Side-chain substitutions in a minibinder for ZapA

The target is the bacterial cell division protein ZapA.

Target sequence: MSSQTNVSLDVAIMGREFRVACPEDERESLLQAVTFLDRKMREIRDHGKVIGLERIAIMAALNITHDYLAAKPINPDDHLHREQLGRMAGLLDQALAQQDNLF

Starting binder sequence: SDVEEMVLELLEVLRSKNPSPEKLKKVVEKYRPKIKDPEDFITAIILAATFAIIRGFKRIKKSKESPEEINKEALRNVLALLSLMLEIIMSS

Predicted complex (target, then binder):
């Protein structure tokens, strides 16, 4: 089961080209992840509130994770994870705003 | 390329029988001094986190494994990767 061949793929995210490797049987899933991430990042860029590729990428990942939590059955542990995710998003916004401030 | 290698190692950890935040952290820290472009570095980590989520959804639909355990595993690993990204951004 773990003796799979690896393939190398050329993919693009926000116009940045990546050469990534994955097991052959995960190729389709990796391409889906690339497409989904690129689409989410472009949505965030087009909305116009977030500037900078690093900020856009992290906001996309936080949004994807939040949607994942919303799609699964609710249980008490999910509340703690949502609070942690919210704190991480807030820290990210503060850190990136400070880096963008040249004062 | 070092970015290609980091993605492969992250995916191997995520596919293994015993993925953990500690293993993911070791991979990211191994490549941190090797990858000069911080945008490439962070984008690669987020791609791995997105893959973990998509893989978790597919496993729940196709596997006889417990959906709760799959979700718990995927979320733990995704939050670890996000925490590592925040550390990198705050230190740069």
């Amino acid at each position: 089961m773990s003796s799979q061949t690896n393939v190398s793929l050329d993919v693009a995210i926000m116009g940045r080209e990546f050469r990534v490797a994955c097991p052959e049987d995960e190729r389709e899933s990796l391409l889906q992840a690339v497409t989904f991430l690129d689409r989410k990042m472009r949505e965030i860029r087009d909305h116009g509130k977030v500037i900078g590729l690093e900020r856009i990428a992290i906001m996309a990942a936080l949004n994807i994770t939040h949607d994942y939590l919303a799609a699964k059955p609710i249980n008490p542990d999910d509340h703690l994870h949502r609070e942690q995710l919210g704190r991480m998003a807030g820290l990210l916004d503060q850190a990136l705003a400070q880096q963008d401030n040249l004062f | 390329s070092d970015v290609e290698e980091m993605v492969l190692e992250l995916l191997e950890v995520l596919r293994s029988k015993n993925p953990s935040p500690e293993k993911l952290k070791k991979v990211v820290e191994k490549y941190r001094p090797k990858i000069k472009d911080p945008e490439d570095f962070i984008t690669a980590i987020i791609l791995a986190a997105t893959f973990a989520i998509i893989r978790g959804f597919k496993r729940i639909k196709k596997s006889k494994e417990s959906p709760e355990e799959i979700n718990k595993e995927a979320l733990r690993n995704v939050l670890a990767l996000l925490s590592l990204m925040l550390e990198i951004i705050m230190s740069s």

All structures and binding outcomes here are computer predictions, and none has been measured.

Problem 1. The binder takes E39L in helix 3 and L82A in helix 4. The starting design has no reliable placement on ZapA, so the old residues' contacts are unknown. Is this variant predicted to bind more strongly than the start?

Solution. No, more weakly. Its placement is also uncertain, so contacts cannot explain the cost of removing a charge and trimming a leucine.

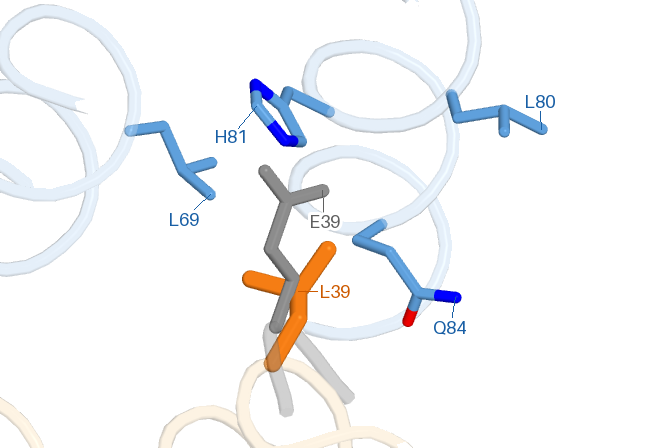
Binder substitution E39L, with the old binder overlaid on the new pose, shows the old side chain in gray, the new in orange, and target Leu69, Leu80, His81 and Gln84 in blue. Each close-up shows one of several predicted models, with close polar atoms joined by dashes; the text follows the consensus of the predictions, so the two can differ.

Problem 2. D37E lengthens an acidic side chain in a binder loop, with no known partner. Is the variant a weaker or stronger partner for ZapA than the start?

Solution. Weaker, the prediction suggests. The charge is unchanged, and no dependable structure shows why the extra length matters.

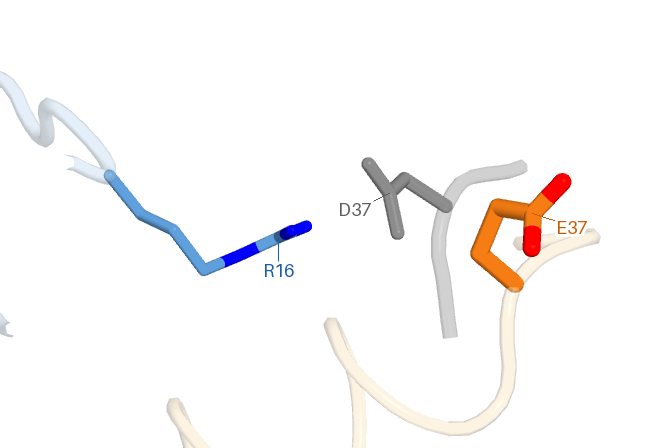
Binder D37E is shown with target Arg16.

Problem 3. L8F, F51V and A74S alter binder helices 1, 3 and 4, at positions without established contacts. Describe how the variant binds compared with the start.

Solution. It is predicted to bind about as the start does. Its position on ZapA remains unresolved, and the substitutions are set aside.

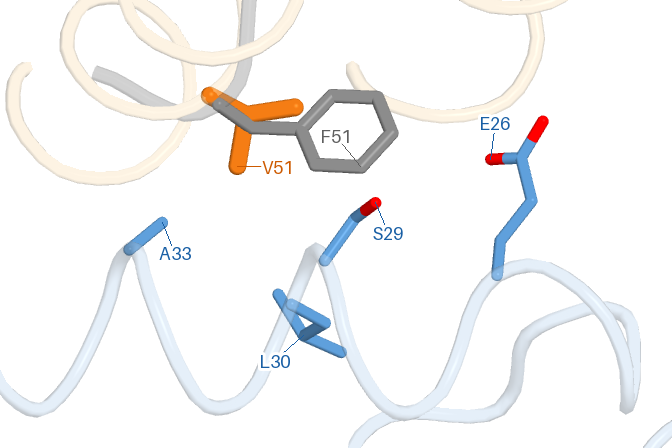
Binder F51V is shown with target Glu26, Ser29, Leu30 and Ala33.

Problem 4. I42K puts a positive charge in binder helix 3, replacing an isoleucine whose partners are unknown. Judge the variant: does binding drop?

Solution. Yes, predicted binding drops. The position may prefer a hydrophobic side chain, though there are no trustworthy contacts to confirm this.

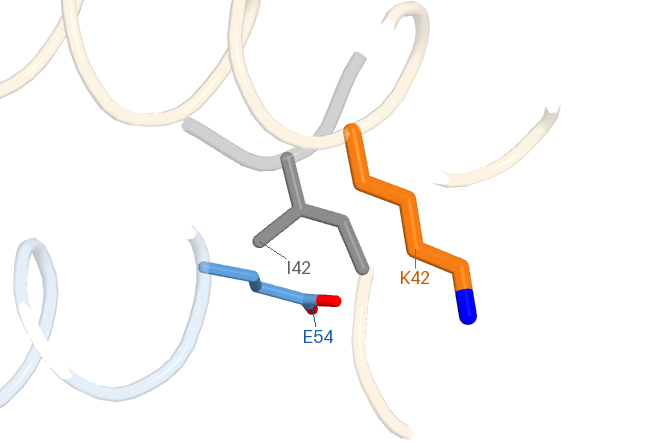
Binder I42K is shown with target Glu54, the old binder overlaid on the new pose.

Problem 5. R55D reverses a charge in binder helix 3, and L86V shortens a side chain in helix 4. Neither old residue has assigned contacts. Evaluate the pair: better binder, worse binder, or equivalent?

Solution. A worse binder, as computed. The complex is too uncertain to supply a reason, and the start remains the best design so far.

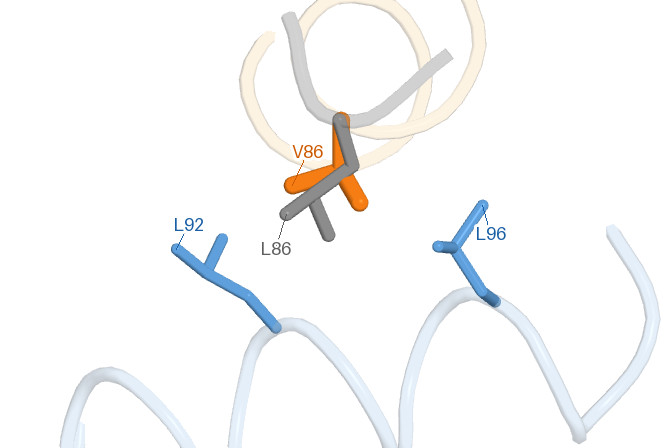
Binder L86V is shown with target Leu92 and Leu96, the old binder overlaid on the new pose.

Problem 6. F51Y and I54V in binder helix 3 join N71I in helix 4, again without known contacts. Is this variant a stronger binder than the start?

Solution. No, it is predicted to be weaker. It finds no convincing placement, so the decline is unexplained.

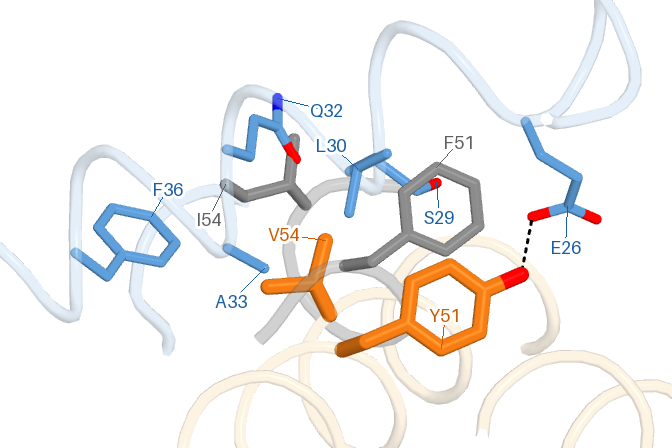
Binder F51Y and I54V are shown with target Glu26, Ser29, Leu30, Gln32, Ala33 and Phe36.

Problem 7. L11I exchanges a leucine in binder helix 1, with no established partners, for its isomer. Is the variant a weaker or stronger partner for ZapA?

Solution. Far stronger, by prediction. The binder now has a credible position, with its Ile11 against target Cys22 and Leu30. Isoleucine branches closer to the backbone than leucine, and that shape may fit this hydrophobic patch better and help seat the helix. The L11I variant becomes the best design so far.

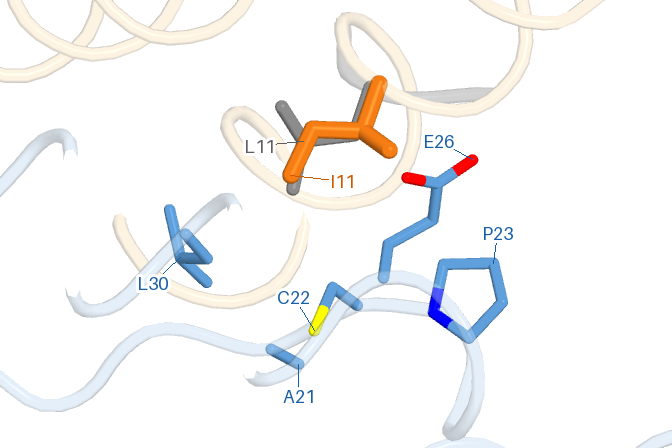
Binder L11I is shown with target Ala21, Cys22, Pro23, Glu26 and Leu30.

Problem 8. This round combines L8R, R55K and I89M. Binder Leu8 rests on target Asn6, Ala21 and Cys22, binder Arg55 forms a salt bridge with target Glu26, and binder Ile89, in helix 4, meets target Ile58. Describe how the variant binds compared with the best design so far.

Solution. It is predicted to bind far more weakly, and its placement becomes unreliable. A charged arginine on a largely nonpolar patch is a plausible cause, although the other substitutions may contribute. None is kept.

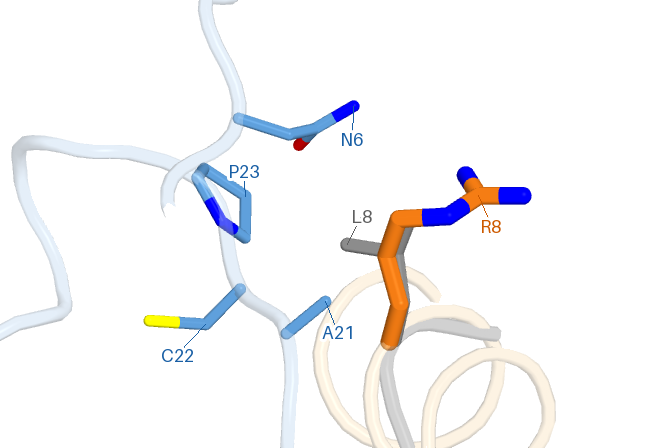
Binder L8R is shown with target Asn6, Ala21, Cys22 and Pro23.

Problem 9. L8D puts an acid where binder Leu8 meets target Asn6, Ala21 and Cys22, while I89V shortens the side chain touching target Ile58. Judge the variant: does binding drop?

Solution. Yes, computed binding drops steeply, and the defined placement is lost again. Both charges at binder position 8 accompany large losses, suggesting that it needs a hydrophobic residue. However, both rounds also alter position 89.

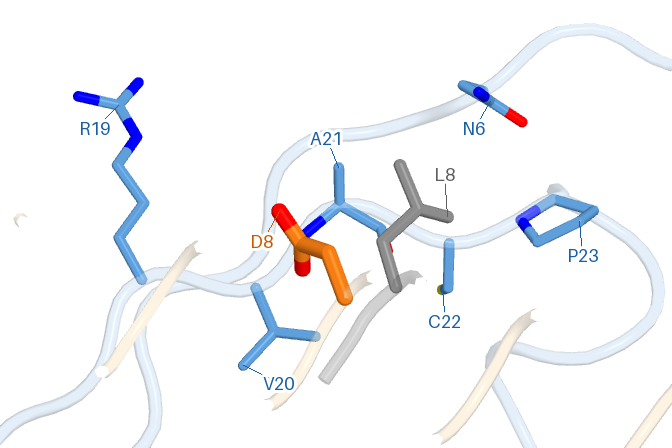
Binder L8D is shown with target Asn6 and Arg19 through Pro23.

Problem 10. E39L and R55F replace two charges in binder helix 3. Binder Glu39 pairs with target Arg16 and lies against target Leu53 and Glu54, while binder Arg55 pairs with target Glu26. Evaluate the variant: better binder, worse binder, or equivalent?

Solution. A far worse binder, by prediction. Binder Leu39 and Phe55 keep the same neighbors but cannot form salt bridges, and binder Leu86 gains contact with target Leu92. Leaving target charges beside greasy side chains probably costs binding, though the share of each substitution is unknown. Only L11I carries forward.

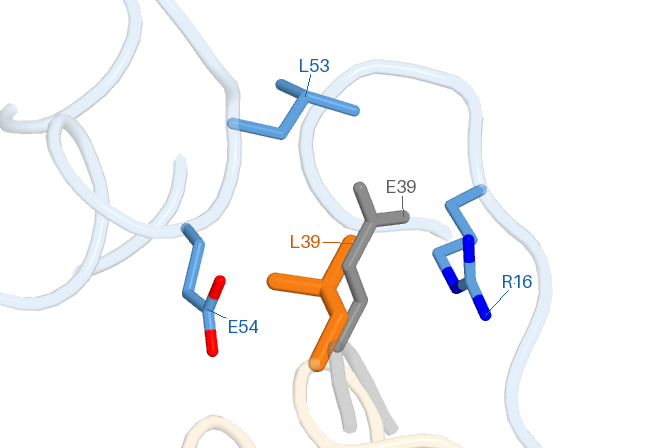
Binder E39L is shown with target Arg16, Leu53 and Glu54.

Problem 11. I46A, A74V and I89L come together. In helix 3, binder Ile46 contacts target Leu37, Ala57, Ile58 and Ala61. In helix 4, binder Ala74 grazes target Tyr68, and binder Ile89 meets target Ile58. Is this variant a stronger binder than the best design so far?

Solution. Yes, it is predicted to be far stronger. Binder Ala46 retains target Leu37, binder Val74 settles against target Tyr68, and binder Leu89 reaches target Arg55 as well as Ile58. Elsewhere, binder Thr43 meets target Ile13 and binder Glu68 hydrogen-bonds to target Asn75, although binder Glu39 nears the like-charged target Glu54.

Less bulk at position 46 may let the helices sit closer while valine fills a gap. No substitution is isolated, and all three are kept.

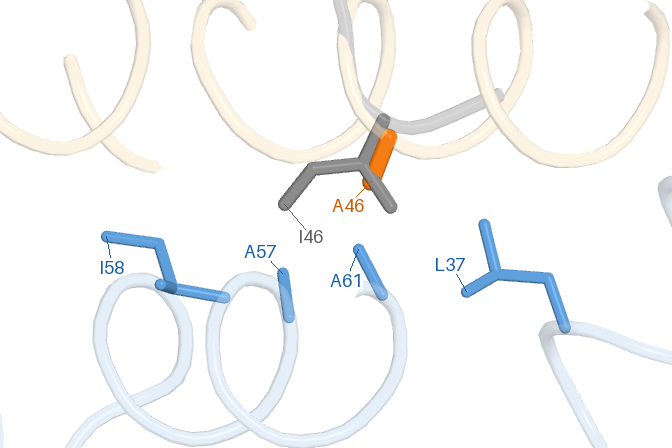
Binder I46A is shown with target Leu37, Ala57, Ile58 and Ala61.

Problem 12. R55M removes the binder arginine paired with target Glu26. L82F enlarges a binder leucine lying against target Ala61, Leu62, Thr65 and Met88. Is the variant a weaker or stronger partner for ZapA?

Solution. Stronger, the prediction suggests. Binder Met55 has no lasting target contact, so the salt bridge appears dispensable. Binder Phe82 keeps target Ala61, Leu62 and Thr65 and trades Met88 for Leu85.

Binder Thr50, Ile54 and Leu86 gain target Ile64, Phe36 and Leu91, respectively. Binder Phe51 and Leu75 lose target Leu30 and Lys72, and the hydrogen bond to target Asn75 disappears. The new ring may fill the hydrophobic space between target helices better, but the gain belongs to the pair, and both carry forward.

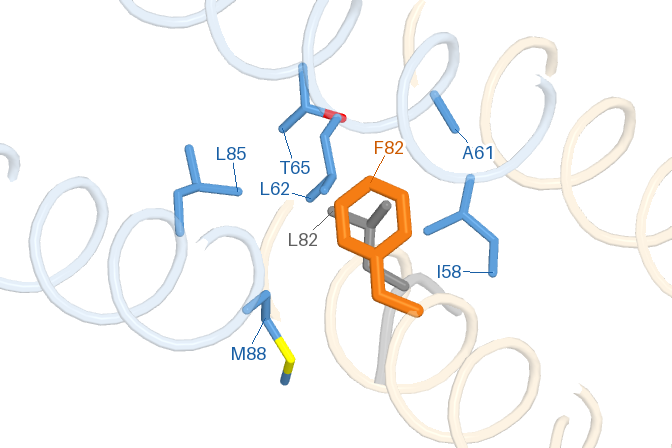
Binder L82F is shown with target Ile58, Ala61, Leu62, Thr65, Leu85 and Met88.

Problem 13. S83L and M90Y add bulk to binder helix 4, where Ser83 only brushes target Met88, and binder Met90 skims target Leu91 and Ala95. Describe how the variant binds compared with the best design so far.

Solution. Its modelled binding is about the same. Binder Leu83 rests on target Met88, while binder Tyr90 touches target Ala95 and hydrogen-bonds to the backbone of target Leu91. These added contacts bring no clear benefit, perhaps because they are peripheral. Neither substitution is kept.

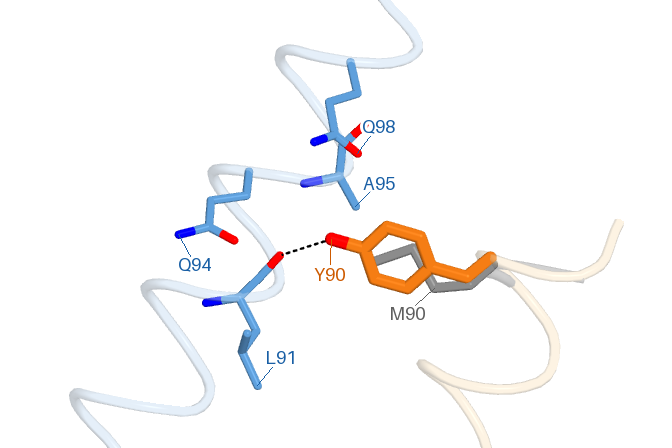
Binder M90Y is shown with target Leu91, Gln94, Ala95 and Gln98.

Problem 14. E12L replaces a glutamate in binder helix 1 that hydrogen-bonds to target Gln4. G56L replaces a glycine in helix 3 that scarcely reaches target Tyr68. Judge the variant: does binding drop?

Solution. No, predicted binding holds roughly steady. Binder Leu12 meets target Pro23 and binder Leu56 meets target Tyr68. However, binder Asn71 and Val74 stop packing against that tyrosine, and binder Ile53 loses target Ile64. New packing seems merely to replace old, and the pair is set aside.

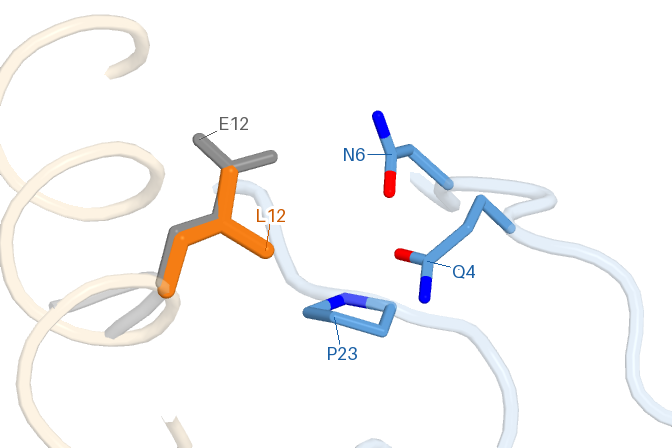
Binder E12L is shown with target Gln4, Asn6 and Pro23.

Problem 15. F57K and L75E add charges to binder helices 3 and 4. Binder Phe57 lies against target Tyr68 and Ala71, and binder Leu75 against target Tyr68, Leu69 and His81. Evaluate the pair: better binder, worse binder, or equivalent?

Solution. About equivalent, as computed. Binder Lys57 still touches target Tyr68, though binder Asn71 loses its packing there. Binder Glu75 keeps target Leu69 and His81, hydrogen-bonding to the histidine, but sits near the negative target Asp78. Gains and penalties may cancel, and the best design so far is unchanged.

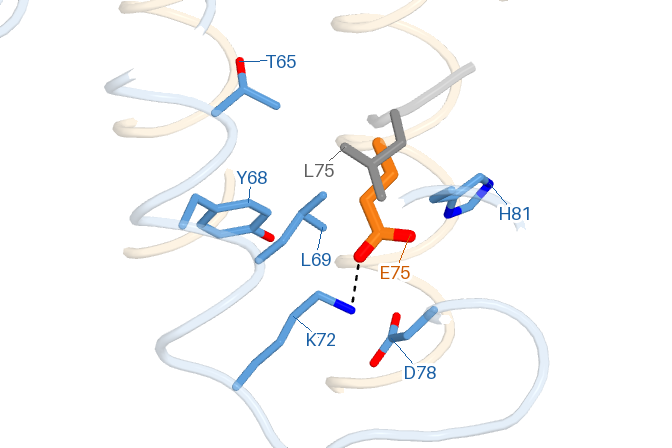
Binder L75E is shown with target Thr65, Tyr68, Leu69, Lys72, Asp78 and His81.

Problem 16. This round combines A46S, M85V and L89P. Binder Ala46 now touches target Leu37 and Ala57. In helix 4, binder Met85 meets target Ile58, and binder Leu89 meets target Glu54, Arg55 and Ile58. Is the variant a stronger binder than the best design so far?

Solution. No, it is predicted to be far weaker. Binder Ser46 adds a hydrogen bond to the backbone of target Ala57, but binder Val85 hardly reaches target Ile58 and binder Pro89 makes no stable contact. Binder Phe82 loses target Thr65 and Leu85, and binder Ile54 loses target Gln32. Shorter side chains and a helix-breaking proline probably loosen helix 4. The variant is discarded.

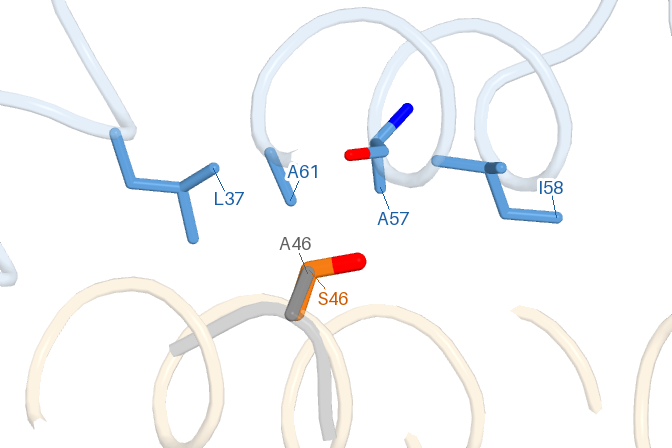
Binder A46S is shown with target Leu37, Ala57, Ile58 and Ala61.

Problem 17. T43I and F51Y in helix 3 accompany F82L. Binder Thr43 touches target Ile13 and Phe18, binder Phe51 touches target Glu26 and Ser29, and binder Phe82 touches target Ala61, Leu62, Thr65 and Leu85. Is the variant a weaker or stronger partner for ZapA?

Solution. Weaker, the prediction suggests. Binder Ile43 adds target Met41, binder Tyr51 hydrogen-bonds to target Glu26, and binder Leu82 trades target Leu85 for Met88. Binder Thr50 shifts from target Ile64 to Phe36, binder Ala46 loses target Ala57, and binder Glu4 loses its salt bridge to target Arg19. A preference for phenylalanine at position 82 would fit rounds 1 and 12, but F51Y also appears in the decline of round 6.

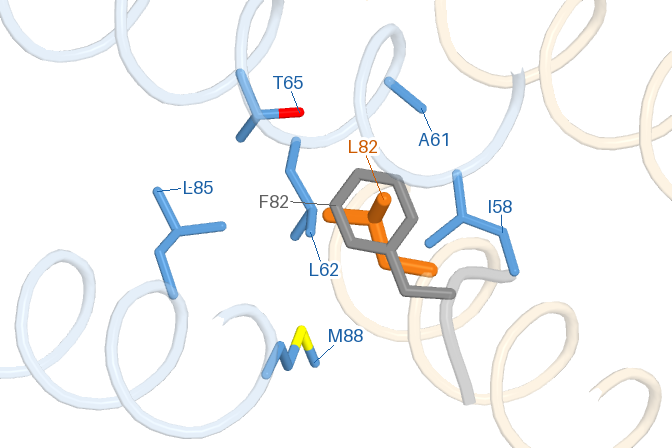
Binder F82L is shown with target Ile58, Ala61, Leu62, Thr65, Leu85 and Met88.

The best design overall comes from round 12. It carries L11I, I46A, R55M, A74V, L82F and I89L, and is predicted to bind far better than the start.

Final binder sequence: SDVEEMVLELIEVLRSKNPSPEKLKKVVEKYRPKIKDPEDFITAIALAATFAIIMGFKRIKKSKESPEEINKEVLRNVLALFSLMLEILMSS

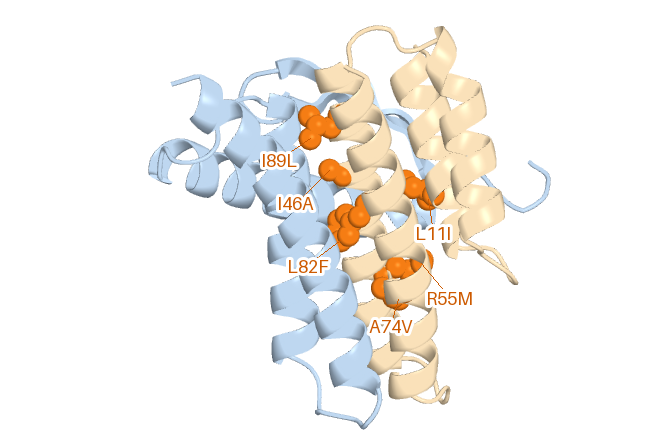
The final complex shows the target in pale blue and the binder in pale orange, with side chains that differ from the start as orange spheres.

The predictions favor a broad hydrophobic face across three binder helices. On helix 1, they favor isoleucine at position 11 against target Cys22 and Leu30, the only gain traced to a single substitution, with leucine at position 8. On helix 3, they favor a small alanine at 46, with binder Ile42, Leu47, Ile53 and Ile54 supplying nonpolar packing. On helix 4, they favor valine at 74 against target Tyr68, phenylalanine at 82 between target Leu62 and Leu85, and binder Met85, Leu86 and Leu89 around target Ile58. Most of these preferences are inferred from grouped substitutions or modelled contacts.

Complementary charges border the favored face. Binder Asp37, Glu39 and Asp40 pair with target Arg16, binder Glu4 with target Arg19, binder Arg15 with target Asp25 and Glu26, and binder Lys72 with target Asp77.

On the binder, the predictions argue against charge at position 8, lysine at 42, a longer acid at 37, leucine at 39, and shortened side chains or proline near the end of helix 4. They tolerate the charges tried at 57 and 75, and give no clear reward for extra bulk at 56, 83 or 90.